# Fitting a minibinder to a thymidylate kinase-like protein

The site poses a problem of mixed chemistry: its helices display phenylalanines, leucines and isoleucines alongside positively charged side chains. A binder has to cover the greasy surface without stranding polar groups. The target is a thymidylate kinase-like domain-containing protein from Candidatus Moranbacteria, possibly just one domain of it. The binder has 65 residues, in two helices joined by a loop.

Target sequence: MNIFFHHHTLPRIALFATLRYMKCITFSGVDGSGKSTQLQMLREKLERENWNVAYFHATEFSLANKIARFFKGQKTFEPGKEKAVTKASFFSLIIRQKFLLIDIFRFHLFLRKLKKENCDYLLSDRYFYDSVINMEYLASGRYLLFLSFIDAFIPRPDLALYFDAMPENIMSRINPPEQGIEYLRTKQELFQKKIKDWNMTVIDASKEKEIIFQEITEKNND

Starting binder: MTEEDRRELRRLKREFARRMHALARRVREAYEGDEDGAEEEIARLYLAASAVYDRMALIIGSYLP

Here is the predicted structure of the unmutated complex.
């Protein structure tokens, strides 16, 4: 029997949410898709309704980003060759996958703290889903065995929103991503492959913000 | 890639899967209330799985240009 296929059988993390109910809502998508605006609008509504709302940002939380920034300048004096750059890129992916799992464990502890503090809602500006997509993008089809197991450890949000923005609309912004439209199209394709597995609600980012907000509040009331 | 390395990678993949499953069980137990020593045990299990992955990465890396 091929053990490789058995990693699908790891229990989904949603079973770990056994303490006081807290609703976790995540906002995934590229910059300029309107996700931060919608997050802020929802936060304000919930706080007016006297719910305790916590905020989480996956990129700010990342230990690997914190460590990489600290060590980056001290590591750069090694002479680079095409082969050395390629191997460093491969080992960088290995290290990134390992730190992502550490961040997920740190997040589990954070969730327990929030539940003990009687937090009612957690609103996540990006999530580990975004981190997985970014990793798959950087890997460009290379082996990501560790990453396939990592998905099973991600706590399942109650509502996972994916803001699907047209790449052309994002490229028309004042500060479009330097990687260009193919970067946006590739990330869009990667997210599309995960919608079913992650049970994501797709938000058409081209709609007016009040219409989008109504859709989000209706999904939250389901 | 040599046949010896292919066999070793298959062995390491099975061992990695075993260690990741053990890690998942311990995490679930901590959430179900068995928190005594959980941080230290989860760290030990993580490092054990990570070590297997490092050995796989070294084999694969030896074949990269």
């Amino acid at each position: 029997m091929n053990i490789f296929f058995h990693h699908h059988t790891l229990p989904r993390i949603a079973l770990f949410a056994t303490l006081r109910y807290m609703k976790c809502i995540t906002f995934s998508g590229v910059d300029g898709s309107g996700k931060s605006t919608q997050l802020q609008m929802l936060r304000e509504k919930l706080e007016r309704e006297n719910w305790n709302v916590a905020y989480f940002h996956a990129t700010e939380f990342s230990l690997a980003n914190k460590i990489a920034r600290f060590f980056k300048g001290q590591k750069t004096f090694e002479p680079g060759k095409e082969k050395a750059v390629t191997k460093a890129s491969f080992f960088s992916l290995i290290i990134r996958q390992k730190f992502l799992l550490i961040d997920i464990f740190r997040f589990h502890l954070f969730l327990r703290k929030l539940k003990k503090e009687n937090c009612d809602y957690l609103l996540s500006d990006r999530y580990f889903y975004d981190s997985v997509i970014n990793m798959e993008y950087l890997a460009s089809g290379r082996y990501l065995l560790f990453l396939s197991f990592i998905d099973a450890f991600i706590p399942r949000p109650d509502l996972a929103l994916y803001f699907d923005a047209m790449p052309e609309n994002i490229m028309s912004r004042i500060n479009p991503p330097e990687q260009g439209i193919e970067y946006l199209r590739t990330k869009q394709e990667l997210f599309q492959k995960k919608i079913k597995d992650w049970n994501m609600t797709v938000i058409d980012a081209s709609k007016e913000k009040e219409i989008i907000f109504q859709e989000i509040t209706e999904k939250n009331n389901d | 890639m040599t046949e010896e390395d292919r066999r070793e990678l298959r062995r390491l993949k099975r061992e990695f899967a075993r260690r990741m499953h053990a890690l998942a069980r311990r995490v679930r137990e901590a959430y179900e209330g068995d928190e005594d020593g959980a941080e230290e045990e989860i760290a030990r299990l993580y490092l054990a799985a990570s070590a297997v992955y490092d050995r796989m990465a070294l084999i694969i890396g030896s074949y990269l240009p």

All structures and binding effects here come from computation, not measurement. Each round alters the incumbent, the best design so far. Residues belong to the binder unless identified as the target's.

## The middle of the site

Round 1. Does Y53D strengthen binding to the target?

Prediction: Yes, greatly. In helix 2, Y53 packs against target I94 and F146 and hydrogen-bonds to target Q97 and the F146 backbone. D53 still touches target F146, but forms a salt bridge with K98 and a hydrogen bond with Y143. The binder shifts, and its loop residues D34, E35 and D36 gain contacts with target R112. Charge pairing and repositioning may both contribute. This variant becomes the incumbent.

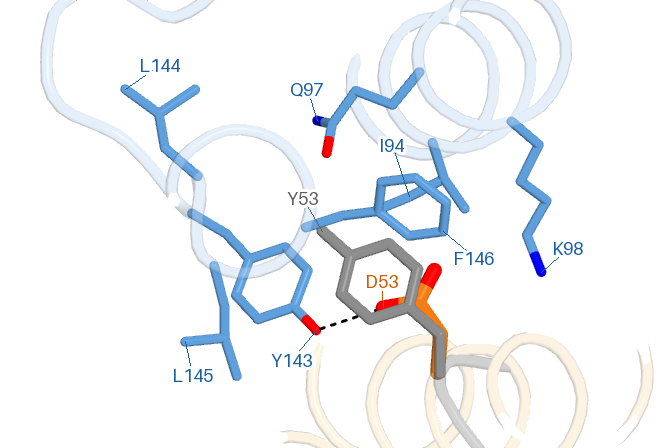
Y53D near target K98, Y143 and F146, with the old side chain gray, the new one orange and target residues blue. The close-ups each come from a single predicted structure, whose polar contacts are dashed; some don't hold up in repeat predictions, and the text doesn't count them.

Round 2. Can K13R, L23I, E35A and D53H together be regarded as beneficial?

Prediction: No, they are highly detrimental, and no reliable complex emerges. In the incumbent, K13 touches target L145, L23 meets target F105 and F153, and E35 makes a backbone hydrogen bond with target R112. Histidine removes the negative charge facing target K98, one possible cause among several.

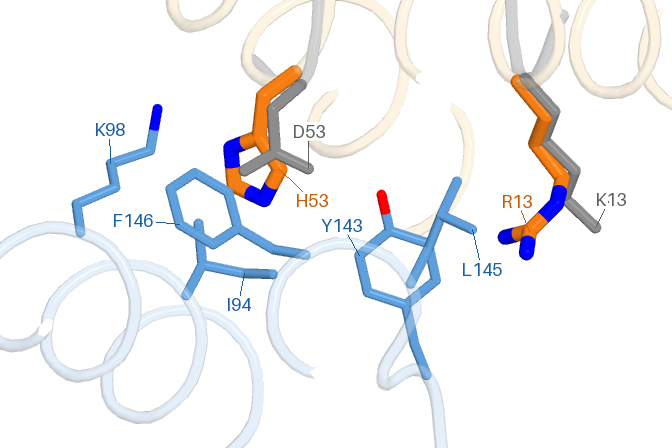
D53H and K13R overlaid on the earlier pose, near target K98, Y143 and L145.

Round 3. Is the combination M20F, Y31E, D53L and S62E deleterious?

Prediction: Yes, severely, leaving the binder's placement uncertain. A rigid ring replaces flexible M20 against target F149 and F153, a charge replaces Y31 against target H108 and L111, and leucine cannot form D53's polar bonds. S62 only grazes target K87. No single cause is isolated.

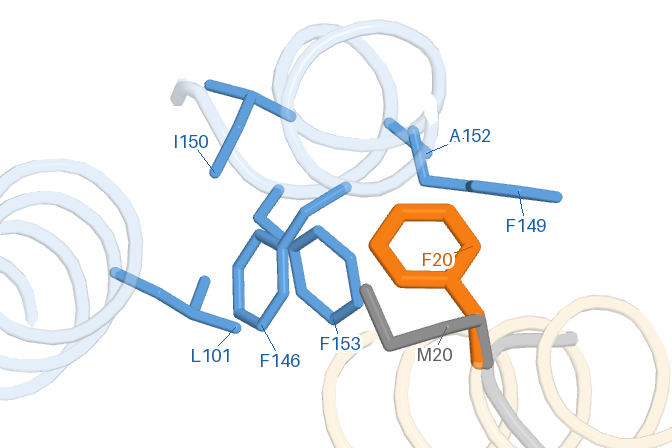
M20F overlaid on the earlier pose, among target F146, F149 and F153.

## Helix 1 and the flanks

Round 4. Does the binder bind better with F16L, D34E, E40P and G61A?

Prediction: Yes, better. In helix 1, L16 keeps the phenylalanine's contacts with target L145 and F149 but loses F146. E34 gives up the salt bridge to target R112, and position 40 has no steady contact before or after. A61 packs against target F90 and F91, which glycine only brushes. Its methyl group and helix preference plausibly help, but the credit belongs to the set. All four carry forward in the new incumbent.

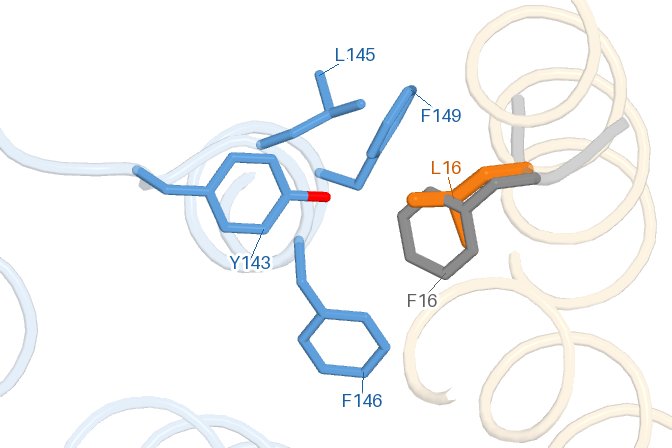
F16L beside target L145, F146 and F149.

Round 5. Up, down or flat: binding after Y31F?

Prediction: Flat. At the end of helix 1, Y31 rests on target H108, while F31 also reaches target F16, L19 and L111. The hydroxyl seems dispensable, yet broader contact brings no clear gain. Y31 stays.

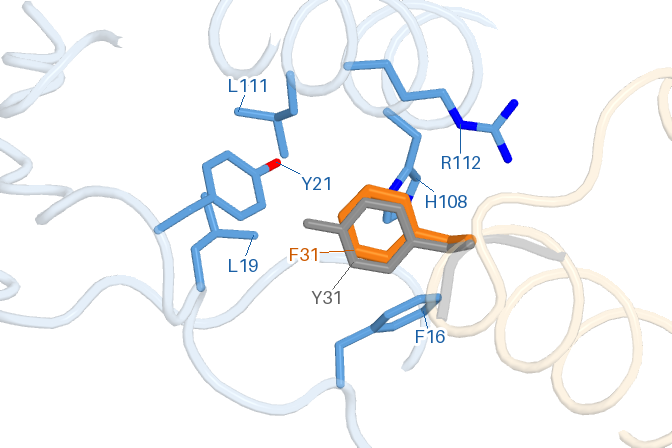
Y31F near target F16, L19, H108 and L111, with the old binder overlaid on the new pose.

## The helical faces and the tail

Round 6. Is complex formation favoured or disfavoured by A57R?

Prediction: Strongly disfavoured, with no dependable pose. A57 in helix 2 lies against target F90. A long, charged arginine probably fits poorly in this tight, hydrophobic spot.

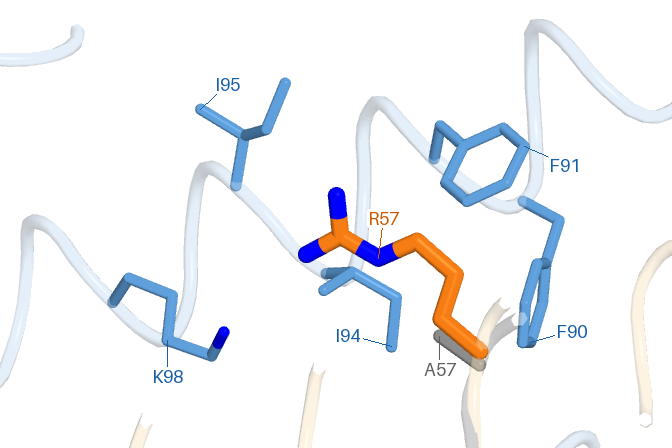
A57R overlaid on the earlier pose, near target F90, F91 and I94.

Round 7. Does D53V strengthen binding?

Prediction: No, binding gets much weaker, and the complex cannot be modelled with confidence. Valine can reproduce neither the salt bridge to target K98 nor the hydrogen bond to target Y143. Its branched shape also suits helices poorly, which may add to the cost.

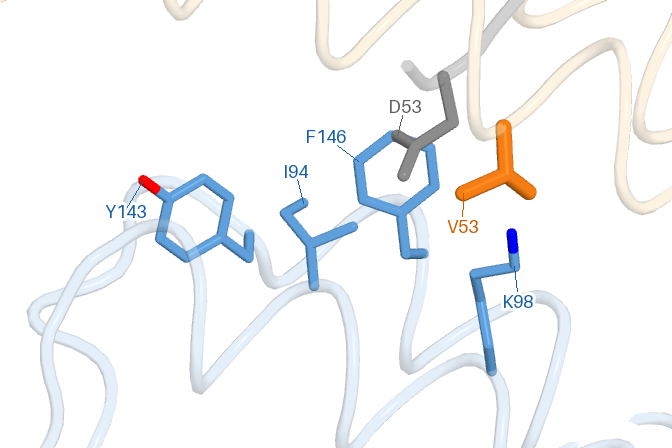
D53V near target K98, Y143 and F146.

Round 8. Can A17L, A24V, A30D and L64M be considered beneficial?

Prediction: No, they are very detrimental, and no trustworthy pose results. A17 and A24 sit against target F149 and F153 respectively, where larger side chains may crowd the rings. A30 skims target R112, while L64 in the tail covers target V85, T86 and F90. Any of the four could contribute.

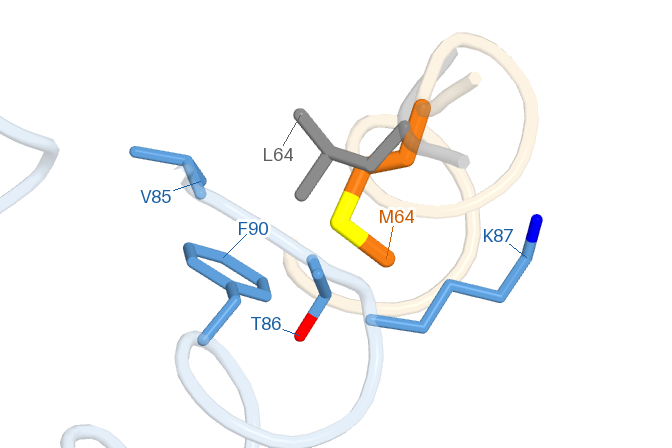
L64M overlaid on the earlier pose, near target V85, T86, K87 and F90.

Round 9. Is the reversion D53Y deleterious?

Prediction: No, it is about neutral. Tyrosine loses the salt bridge to target K98, but packs against target I94, Q97, L145 and F146 and hydrogen-bonds to Q97 and the Y143 backbone. Negative charge is therefore apparently optional here. The contrast with round 1 suggests that the substitutions from round 4 change what this position is worth. D53 stays.

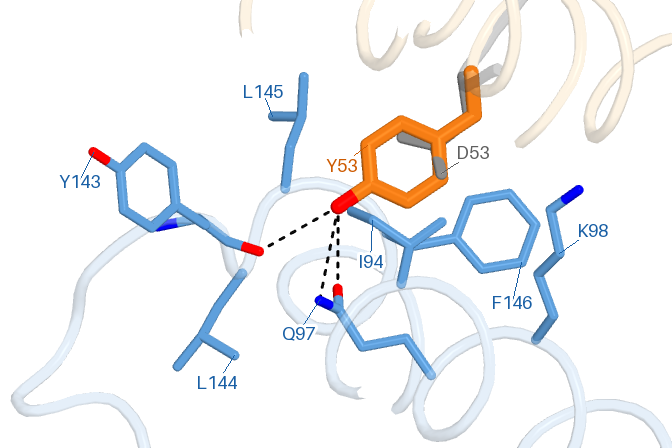
D53Y among target I94, Q97, Y143 and F146.

Round 10. Is binding better with L16D, A17L, H21Y and R28M?

Prediction: No, far worse, with no convincing placement. L16, A17 and H21 all touch target F149, whereas R28 hardly reaches target A152. Adding charge and bulk against one hydrophobic patch is a likely problem, though the effects cannot be separated.

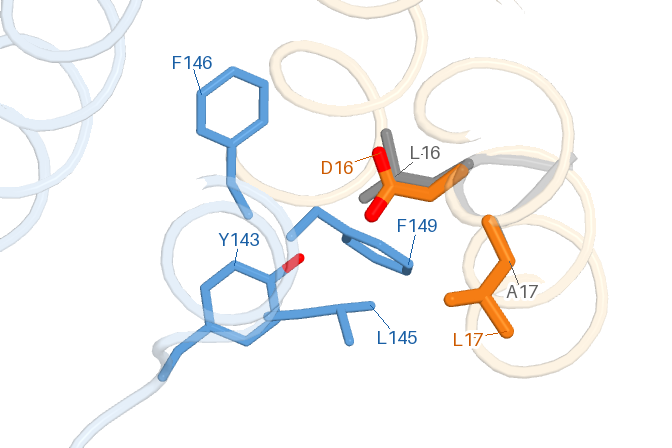
L16D and A17L overlaid on the earlier pose, beside target L145, F146 and F149.

## The connecting loop and its neighbouring helices

Round 11. Up, down or flat: binding after E34D, Y46F, I60V and A61G?

Prediction: Flat. D34 forms salt bridges with target R112 and K115. F46 keeps the packing on target L101, I102 and F105 but loses the hydrogen bond to the K98 backbone. V60 keeps target F90 but loses Y143, and G61 loosens contact with target F90 and F91. Gains and losses may cancel, and the incumbent stands.

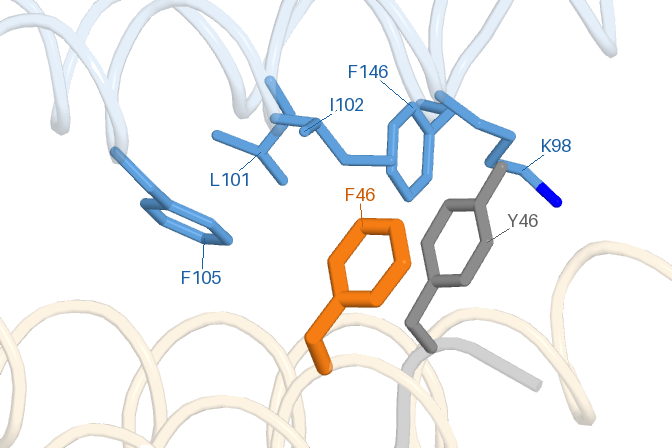
Y46F near target K98, L101, I102 and F105.

Round 12. Is complex formation favoured or disfavoured by Y31H?

Prediction: Neither. Histidine only brushes target H108, where tyrosine packs. Together with round 5, this suggests that the extent of contact here matters little. Y31 is retained.

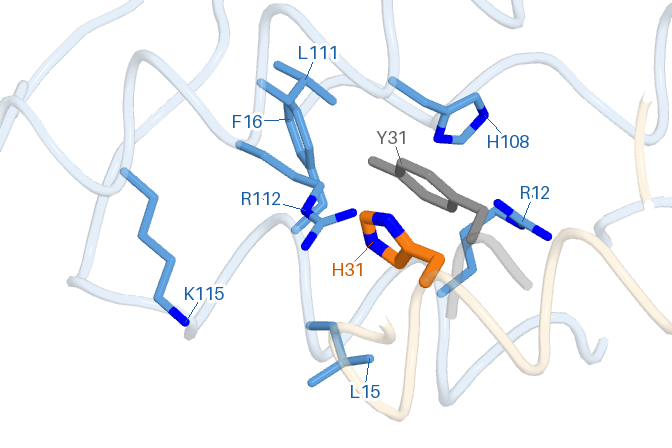
Y31H near target H108, L111 and R112.

Round 13. Do E34W, Y46F, D53I and L64Y strengthen binding?

Prediction: No, they weaken it greatly. W34 gains a backbone hydrogen bond with target R112 and packs on K115, but F46 and I53 lose their polar bonds to the target. Y64 leaves the target's V85 to F90 stretch for Y143. The binder shifts, pulling K13 and L16 off target L145. Since round 11 tolerates Y46F, suspicion falls more on the other three.

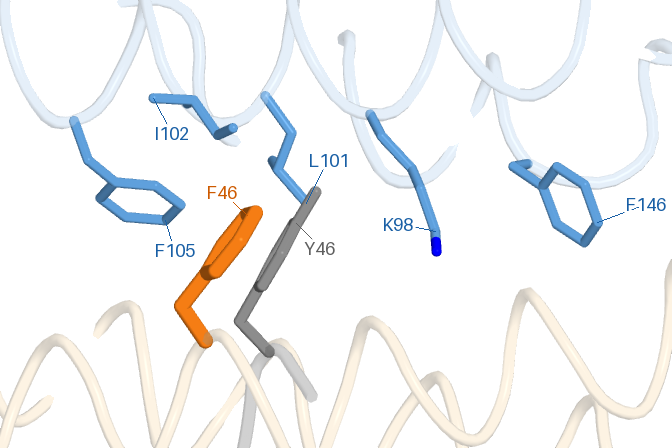
Y46F beside target K98, L101, I102 and F105.

Round 14. Can D36Y be regarded as beneficial?

Prediction: No, it is inconsequential. In the loop, D36 grazes target R112, and Y36 merely skims target R112 and K116. E39 gains a salt bridge to target R112, perhaps offsetting the lost charge. The incumbent keeps D36.

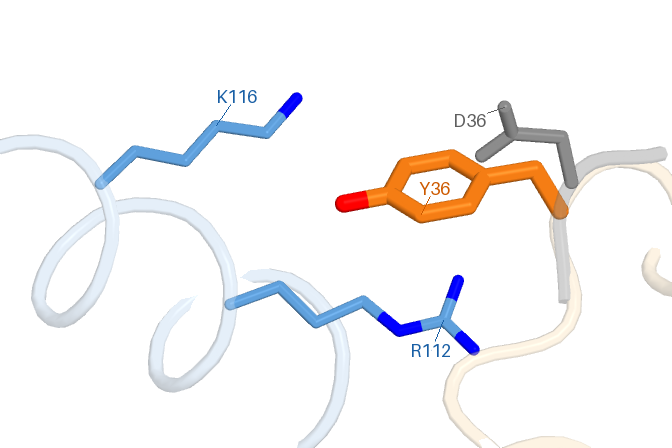
D36Y near target R112 and K116.

Round 15. Is the set L23F, D36E, S50T and D53L deleterious?

Prediction: Yes, markedly, and no credible pose is found. Position 23 gains bulk against target F105 and F153, while D36E is a mild change at the edge. S50 and D53 both bond to target K98, so branching one and making the other nonpolar may disrupt that arrangement.

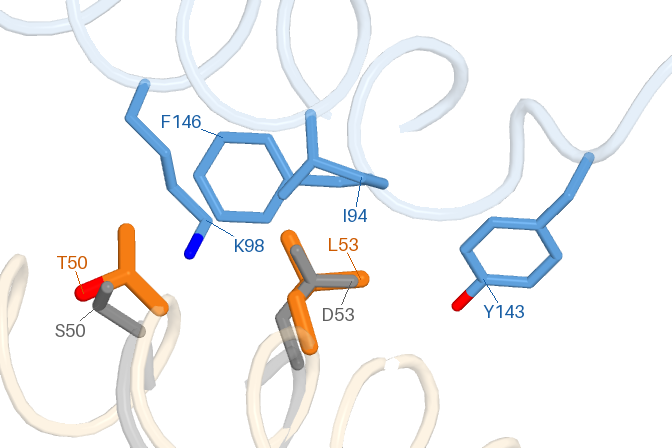
D53L and S50T overlaid on the earlier pose, near target K98, Y143 and F146.

Round 16. Does the binder do better with Y31A, E35S, A57V and I60L?

Prediction: No, much worse. A31 and S35 retain only faint contact with target H108 and R112 respectively. L60 keeps isoleucine's partners, and V57 extends from target F90 to F91 and I94. However, L58 loses target F91, and L64 loses its backbone hydrogen bond with target K87. Valine may be prying helix 2 away, though it is not tested alone.

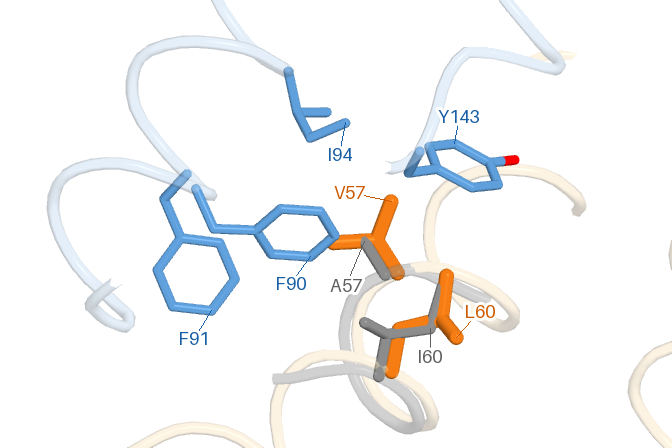
A57V and I60L near target F90, F91, I94 and Y143.

Round 17. Up, down or flat: binding after E39D?

Prediction: Sharply down, with the pose left uncertain. E39 in helix 2 scarcely touches target L109, so its contacts do not explain the result. Aspartate's weaker helix preference is one possibility.

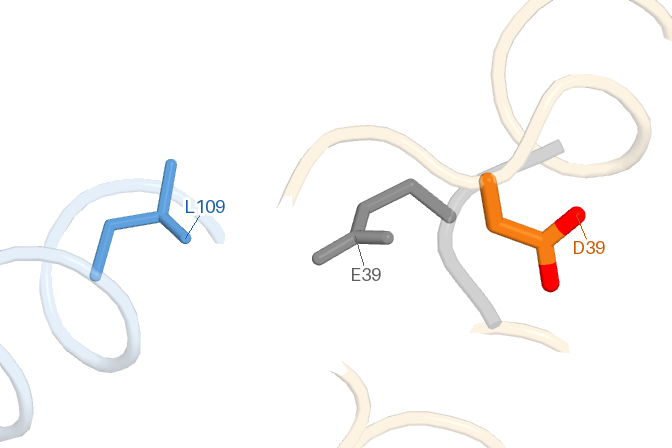
E39D beside target L109.

## What this target wants

The best design is the incumbent from round 4, carrying F16L, D34E, E40P, Y53D and G61A. Its interface is modelled with confidence, and its predicted binding is far better than that of the starting binder.

Final binder: MTEEDRRELRRLKRELARRMHALARRVREAYEGEEDGAEPEIARLYLAASAVDDRMALIIASYLP

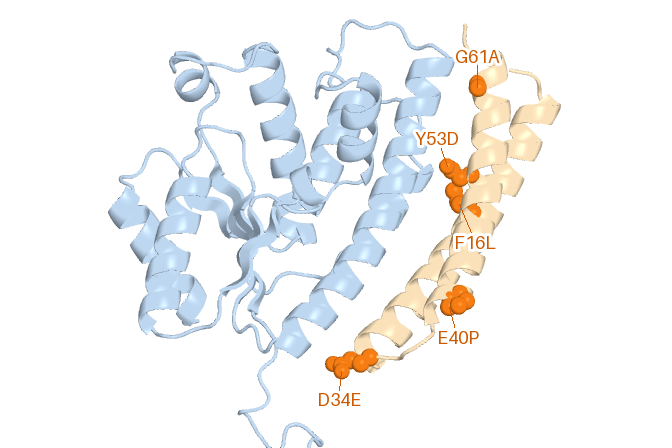
The whole final complex, with the target pale blue, the binder pale orange and side chains that differ from the start as orange spheres.

The predictions favour a broad hydrophobic face with a polar centre. On helix 1, L16, A17, M20, L23, A24 and V27 cover target L145, F149, F153 and F105. On helix 2, I42 and an aromatic ring at 46 meet the target's L101, I102 and F105 patch. Small A57 and A61, supported by L58, I60 and L64, fit around target F90 and F91.

At the centre, S50, D53 and D54 engage target K98. Position 53 does best with a side chain that hydrogen-bonds near target Y143: aspartate or, in the final background, tyrosine. Position 31 accepts several rings, and position 36 tolerates tyrosine.

The predictions argue most directly against valine at 53, arginine at 57 and aspartate at 39. Leucine, isoleucine or histidine at 53, charge at 16, and extra bulk at 17, 20, 23, 24 or 57 also look risky, although that evidence comes mostly from combined substitutions.